# Reshaping a nanobody interface against PtsN

The starting design was a nanobody (VHH) modelled against the bacterial PTS IIA-like nitrogen-regulatory protein PtsN.

Starting nanobody: QVQLVESGGGLVQAGGSLRLSCAASGFLSRLTLMAWFRRAPGKEREFVAAILLIFNDTYYTDSVKGRFTISRDHAKNTVSLQMNSLRPEDTAVYYCARSDSGRGSLPEEYFDYWGQGTRVTVSA

Target: MAFIDLIEPSVVQIPVRSKTKSEVLRELVDLLDKAGKLISADKALSALLDREAKGSTGLEEGIAVPHAKCDAVDQLTVAIGIAPDGIDFQAMDGKPSNLFFLLLAPPEQAGQHIEALSEIAKLTRSKSFCRLLLASQTPEEVVELFQEE

Folding the sequences together gives this model.
Amino acid sequence: MAFIDLIEPSVVQIPVRSKTKSEVLRELVDLLDKAGKLISADKALSALLDREAKGSTGLEEGIAVPHAKCDAVDQLTVAIGIAPDGIDFQAMDGKPSNLFFLLLAPPEQAGQHIEALSEIAKLTRSKSFCRLLLASQTPEEVVELFQEE
Amino acid sequence: QVQLVESGGGLVQAGGSLRLSCAASGFLSRLTLMAWFRRAPGKEREFVAAILLIFNDTYYTDSVKGRFTISRDHAKNTVSLQMNSLRPEDTAVYYCARSDSGRGSLPEEYFDYWGQGTRVTVSA
Repeated sequence: MAFIDLIEPSVVQIPVRSKTKSEVLRELVDLLDKAGKLISADKALSALLDREAKGSTGLEEGIAVPHAKCDAVDQLTVAIGIAPDGIDFQAMDGKPSNLFFLLLAPPEQAGQHIEALSEIAKLTRSKSFCRLLLASQTPEEVVELFQEE
Repeated sequence: QVQLVESGGGLVQAGGSLRLSCAASGFLSRLTLMAWFRRAPGKEREFVAAILLIFNDTYYTDSVKGRFTISRDHAKNTVSLQMNSLRPEDTAVYYCARSDSGRGSLPEEYFDYWGQGTRVTVSA
């Protein structure tokens, strides 16, 4: 199952309300927990923080892809966050992050995890696509953009 | 043309260490997945370790976790495999492999480019 098939309104946060890296991770984990996507929110957050400590997942041009392998999910799981005003996510280019693609996978699905990370990286090279995402006002608008891809 | 050249193989006593290097010609994009595979005598080629260059995320087969470390040197355009606490069952020809497609499975058929291999022999 491609990661775009996992995108539904319940896993999209507009706007992200958090101001710091750890708060953003908690906010998106809480979103997934409310959507019934997590076995354990605490384990998911811990795995994301542990992975982030090994090196920032904030890419250039306002994109961040926080991700982890952990037993807190039983399948590939995605959340999307949009922060129009930008958040300091300690990105590689030192600039704020506006689009968050949070990705979790169980350890036995490493291949699916790698594939999803690569798909996100490909899609986010499109500046026009990222502008459309950033301009979205509702989770439903975000879902529609991926369905038209 | 993409070329991958392995080096650093040799004979080593059990418990010892070796560092393999893979020199890549050409551009390594952020989407590139680099891996090491090995083929032991009489066996099929098996996955050992991989690094996804965009995030430097690493992956290991269970039998080498904690003993082997895959890493990247940006300046030299190389990927290395540090092999510690070597065992006789690590004896194999080690191959460097590259995938630019980012396909999610780690079976060898998803890797587009391969080196010719470097032999590692671990004596008891």

Numbering runs sequentially along each chain rather than following an antibody scheme. Structures and outcomes alike were computed, with a prediction of the interface, not an assay, deciding each verdict.

Of the nanobody's three binding loops, CDR2 made most of the contacts. Its Phe55 lay against target Thr57, Leu59, Val65, His67 and Leu117, while its Asp57 formed a salt bridge with target Arg51 and a hydrogen bond with target His67. Binder Leu33, Leu52, Tyr59 and Leu106 gathered around Ile114 on a target helix. In CDR1, Arg30 paired with target Glu60, and in CDR3, Ser101 made a backbone hydrogen bond to target Lys122.

Every change was in the binder, and each trial was compared with the parent, the best design at that point.

## Trial 1: L31E+L53E+G102R

Leu31 in CDR1 only grazed target Ser118, Ala121 and Lys122. Leu53 in CDR2 had no lasting contact, and Gly102 in CDR3 brushed target Ile114, Glu115 and Ser118. The combination was predicted to be advantageous and became the parent.

Glu31 formed a salt bridge with target Arg125, made a backbone hydrogen bond to Ser118 and rested against Ala121 and Lys122. Binder Glu53 found no partner, Arg102 hardly reached target Glu119, and binder Arg30 lost its salt bridge. An acidic side chain beside the helix's basic residues was the likeliest benefit, although no change was tested alone.

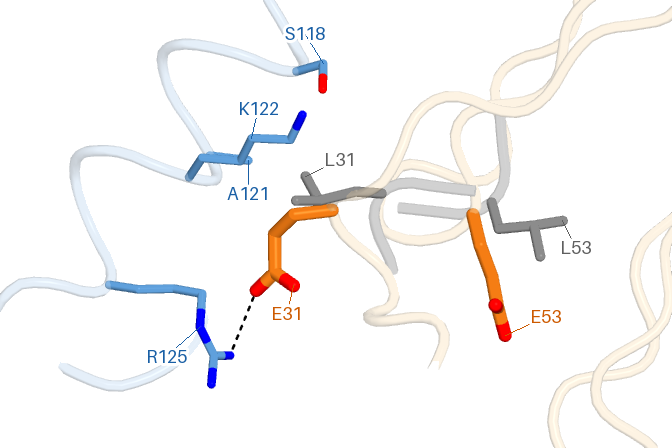
L31E+L53E with target Ser118, Ala121, Lys122 and Arg125, showing old side chains in gray, new ones in orange and target residues in blue. Throughout, dashed lines are the polar contacts of just the one model drawn; the description keeps to bonds found in a majority of the models.

## Trial 2: L33D+D100Q+S101W

Leu33 in CDR1 sat against target Ile114 and Glu115, while Asp100 and Ser101 in CDR3 lightly touched target Lys122. These changes were predicted to be severely damaging, and the parent stayed.

The variant could not be placed reliably on PtsN, so its contacts were unknown. Asp33 would have put a negative charge beside a hydrophobic side chain and another acid, and Trp101 may have been too bulky, but the blame could not be divided.

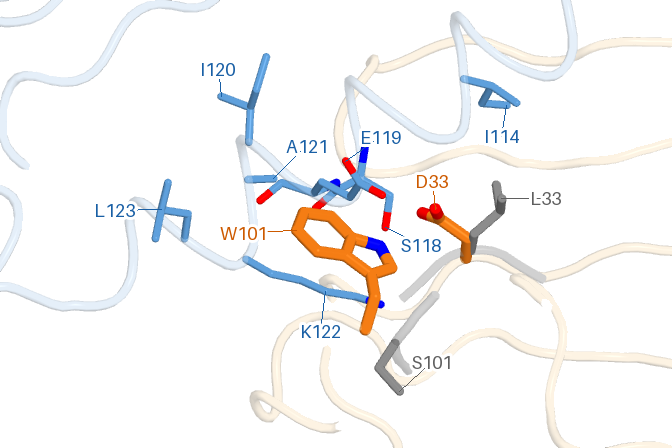
S101W+L33D, laid onto the parent's pose, with target Ile114 and Ser118 through Leu123.

## Trial 3: A50V+D100W

Ala50 in CDR2 fell just short of packing against target Ile114, and binder Asp100 skimmed target Lys122. Predicted to be advantageous, the pair was carried forward.

Val50 now met target Ile114 properly, whereas Trp100 made no consistent contact. Elsewhere, binder Arg30 gained hydrogen bonds to target Thr124 and to the backbone of Ala121 and Thr124, while binder Phe55 let go of target Arg51 and Leu117. Valine's extra methyl groups plausibly filled a hydrophobic gap, though this trial alone could not separate the changes.

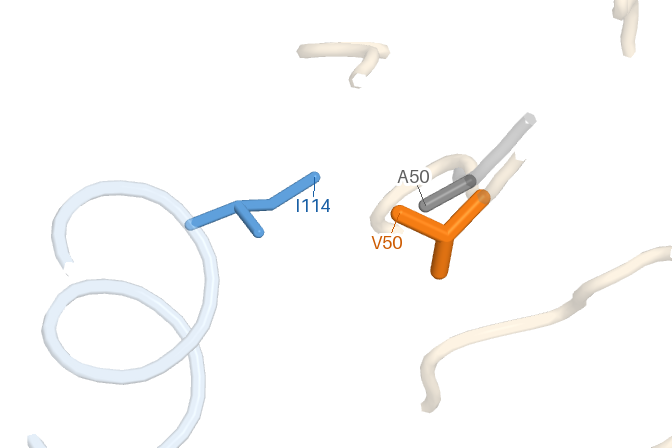
A50V with target Ile114.

## Trial 4: E31M+L52W+D57Q

Binder Glu31 and Asp57 held salt bridges to target Arg125 and Arg51, respectively, and binder Leu52 lay against target Ile114, Leu117 and Ser118. Replacing all three was predicted to be highly damaging, and none of the changes was kept.

No dependable model of the complex emerged. Neither methionine nor glutamine can form a salt bridge, and tryptophan may have crowded the helix. Any of these could have contributed.

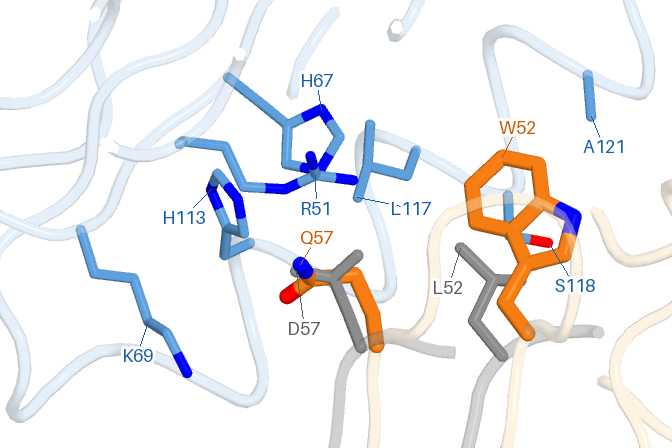
D57Q+L52W with target Arg51, His67, Lys69, His113, Leu117, Ser118 and Ala121.

## Trial 5: V50A

Binder Val50, which contacted target Ile114, went back to alanine while Trp100 remained. The reversal was predicted to be damaging, so valine stayed.

Ala50 again scarcely reached target Ile114, and binder Arg30 lost its hydrogen bonds, although Phe55 recovered its earlier contacts. This isolated a contribution from valine, probably through closer packing that also settled CDR1 against the helix. Whether Trp100 helped remained open.

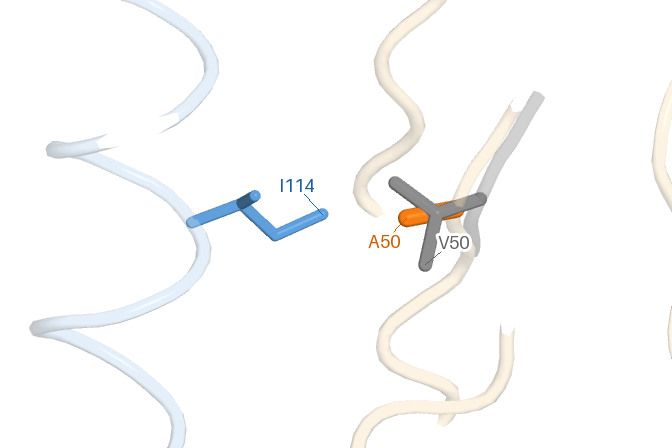
V50A with target Ile114.

## Trial 6: R30T

Arg30 in CDR1 hydrogen-bonded to target Ala121 and Thr124 and lay alongside Arg125. Threonine here was predicted to be damaging and was not adopted.

Thr30 had no stable contact, and binder Glu31, Ile54 and Asp57 each lost some packing. Threonine was probably too short to reach the backbone oxygens to which arginine could donate hydrogen bonds.

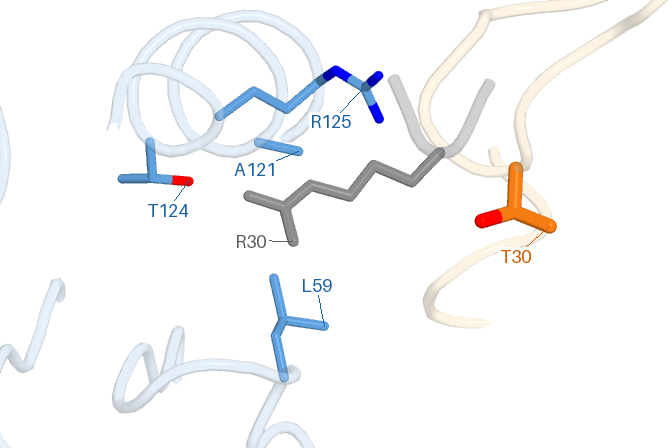
R30T with target Leu59, Ala121, Thr124 and Arg125.

## Trial 7: P107G

Pro107 in CDR3 had no persistent contact with PtsN. The change to glycine was predicted to be advantageous, giving a new parent.

Gly107 did not engage the target either. However, its neighbour Leu106 gained packing against target Glu115, as did binder Asp57 against target His67. Proline restricts the backbone and glycine frees it, so the loop may have relaxed into a better fit.

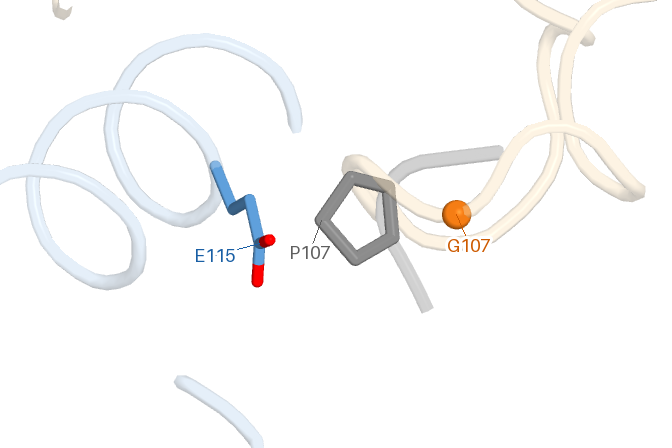
P107G with target Glu115.

## Trial 8: S101Q

Ser101 in CDR3 rested against target Lys122 and made a backbone hydrogen bond to it. Glutamine was predicted to be tolerated, with no clear gain, so serine remained.

Gln101 kept no regular contact with the target. That this cost so little suggested the interaction was a minor one.

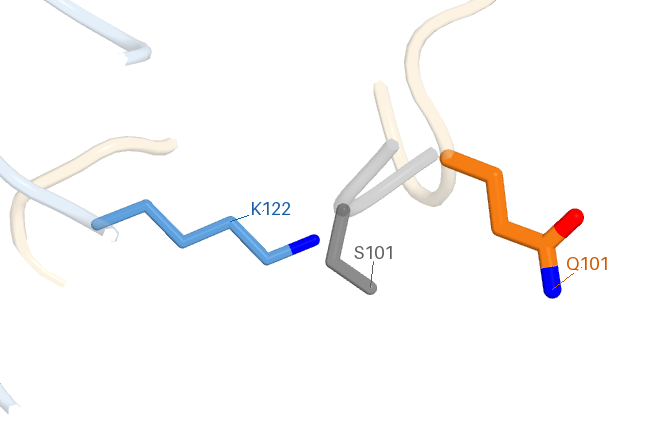
S101Q with target Lys122.

## Trial 9: S101N

The same binder serine, still paired with target Lys122, became asparagine. The prediction was again neutral: the change was tolerated, and the parent stood.

Asn101 only brushed the lysine. Together, the two amides suggested that this position accepted modest polar side chains without depending on a particular contact.

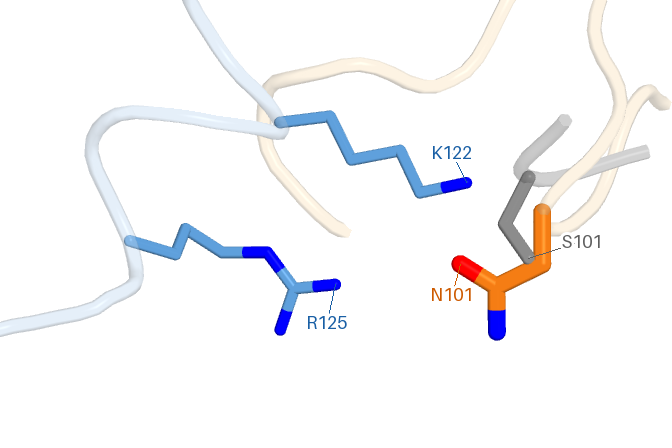
S101N with target Lys122 and Arg125.

## Trial 10: F55I

Phe55 in CDR2 covered target Thr57, Leu59, Val65 and His67. Although also hydrophobic, isoleucine was predicted to be strongly damaging and was discarded.

Ile55 touched target His67 and Leu117 and made a backbone hydrogen bond to Arg51, but left Thr57, Leu59 and Val65 behind. Binder Arg30 also lost its hydrogen bonds. A broad, flat ring apparently spanned this patch in a way that a shorter, branched side chain could not.

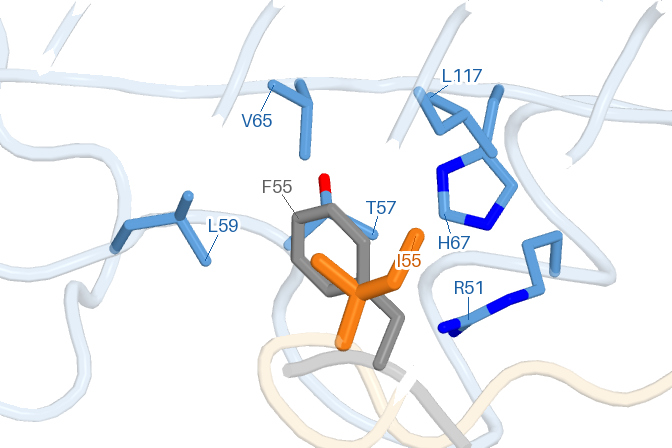
F55I with target Arg51, Thr57, Leu59, Val65, His67 and Leu117.

## Trial 11: D57M+R103P+G104K

Binder Asp57 bonded to target Arg51 and His67 and touched Leu117. In CDR3, Arg103 grazed target Glu119, and Gly104 grazed target Glu115 and Glu119. The parent was retained, as this set was predicted to be severely damaging.

Met57 lay against target His113, Ile114 and Leu117, without aspartate's polar bonds. Binder Pro103 met target Glu119, Lys104 hardly touched target Glu115, and binder Arg30's hydrogen bonds disappeared. The missing salt bridge was a plausible cause, but the CDR3 changes could also have distorted their loop.

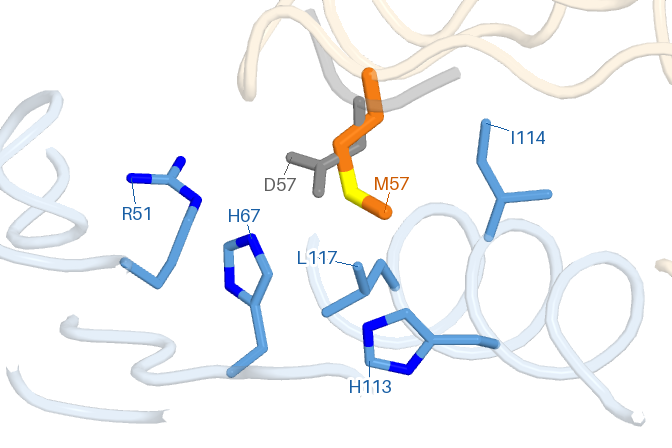
D57M with target Arg51, His67, His113, Ile114 and Leu117.

## Trial 12: D57F

Binder Asp57, the partner of target Arg51 and His67, was now replaced alone. Phenylalanine was predicted to be highly damaging, and aspartate stayed.

The ring contacted target His67, Lys69, His113, Ile114 and Leu117, yet aspartate's salt bridge and hydrogen bond were gone, as were binder Arg30's hydrogen bonds. Wider packing seemingly could not replace a matched charge, consistent with the poor showing of every variant lacking Asp57.

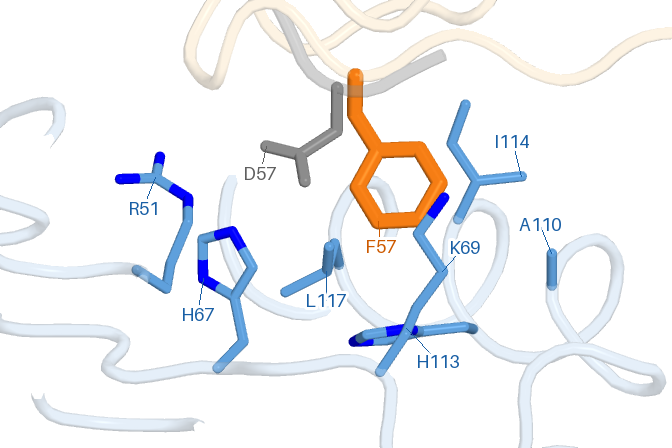
D57F with target Arg51, His67, Lys69, Ala110, His113, Ile114 and Leu117.

## Trial 13: E53G+S105G

Glu53 in CDR2 had no settled target partner, and Ser105 in CDR3 only skimmed target Glu115. Together the glycines were predicted to be damaging, and neither was kept.

Contacts at both positions were unchanged and did not explain the result, though binder Arg30 lost its hydrogen bonds. Added flexibility may have loosened the loops.

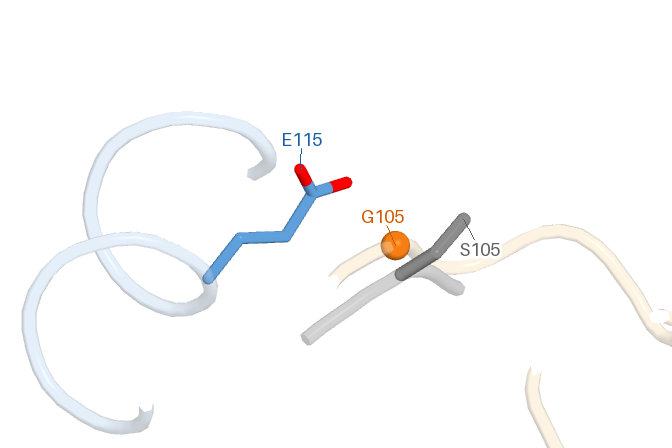
S105G with target Glu115.

## Trial 14: R30F+E31H+R103K

Binder Arg30 and Glu31 gripped the target helix between Ser118 and Arg125, while binder Arg103 lightly touched target Glu119. This variant was predicted to be strongly damaging and was dropped.

Phe30 still lay against target Arg125 but made no hydrogen bonds, and binder His31 and Lys103 had no lasting contacts. Loss of the CDR1 polar network was the most likely cause, though the individual shares were unresolved.

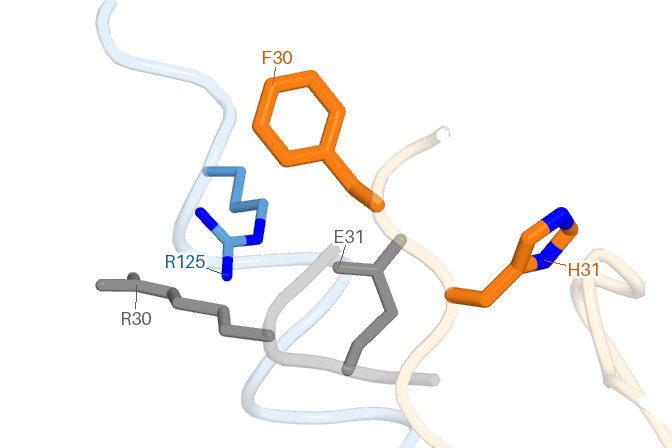
R30F+E31H with target Arg125, the parent laid onto the variant's pose.

## Trial 15: G104R

Gly104 in CDR3 made glancing contact with target Glu115 and Glu119. Despite those nearby acids, arginine was predicted to be damaging, so glycine remained.

Arg104 formed no salt bridge or other sustained contact. The contacts offered little explanation, but the loop may have needed a backbone shape that glycine adopts more easily.

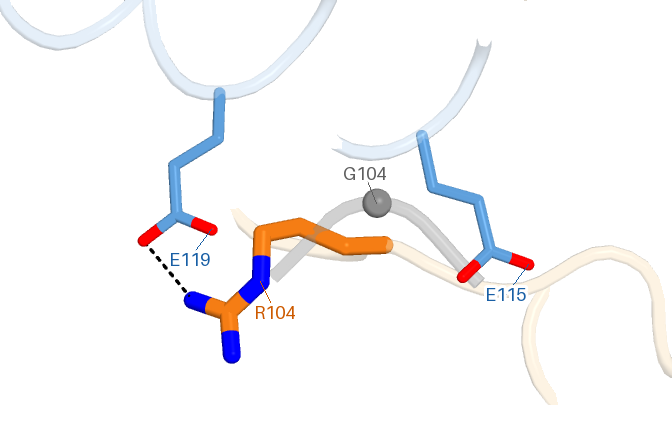
G104R with target Glu115 and Glu119.

## Trial 16: R103K

Arg103 in CDR3 only just reached target Glu119. Lysine was predicted to be tolerated, leaving the parent in place.

Lys103 kept the same charge and the same faint contact, so arginine's particular shape seemed unimportant. This also pointed to the CDR1 changes as the source of the damage in trial 14.

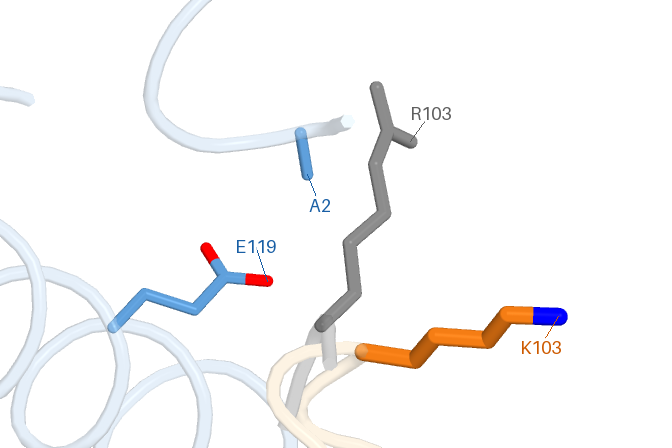
R103K with target Ala2 and Glu119.

## The resulting design

The best design came from trial 7 and carried L31E+A50V+L53E+D100W+G102R+P107G. It was predicted to be far better than the start, with a confidently modelled interface.

Final nanobody: QVQLVESGGGLVQAGGSLRLSCAASGFLSRETLMAWFRRAPGKEREFVAVILEIFNDTYYTDSVKGRFTISRDHAKNTVSLQMNSLRPEDTAVYYCARSWSRRGSLGEEYFDYWGQGTRVTVSA

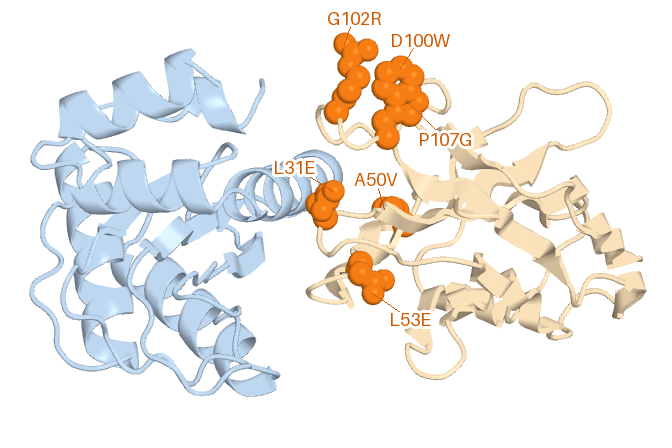
The final complex, with the target pale blue, the binder pale orange and side chains that differ from the start as orange spheres.

## What PtsN wanted from a binder

In CDR2, the predictions favored an aromatic ring at binder position 55, covering target Thr57, Leu59, Val65 and His67, and an acid at binder position 57, facing target Arg51 and His67. In CDR1, they favored a long hydrogen-bond donor, Arg30, reaching target Ala121 and Thr124. Binder Glu31 opposite target Arg125 also appeared valuable, though it was never varied alone.

Around target Ile114, the preferred binder side chains were medium-sized and hydrophobic: Val50, supported by a single change, and Leu33 and Leu52, supported only by combined ones. In CDR3, glycine was favored at 104 and 107, while 101 accepted polar amides and 103 accepted lysine.

The predictions argued against trading the polar anchors for hydrophobic bulk, shortening binder Arg30, Val50 or Phe55, and placing glycine at both 53 and 105. They also gave no support to adding a charge merely because an opposite one lay nearby.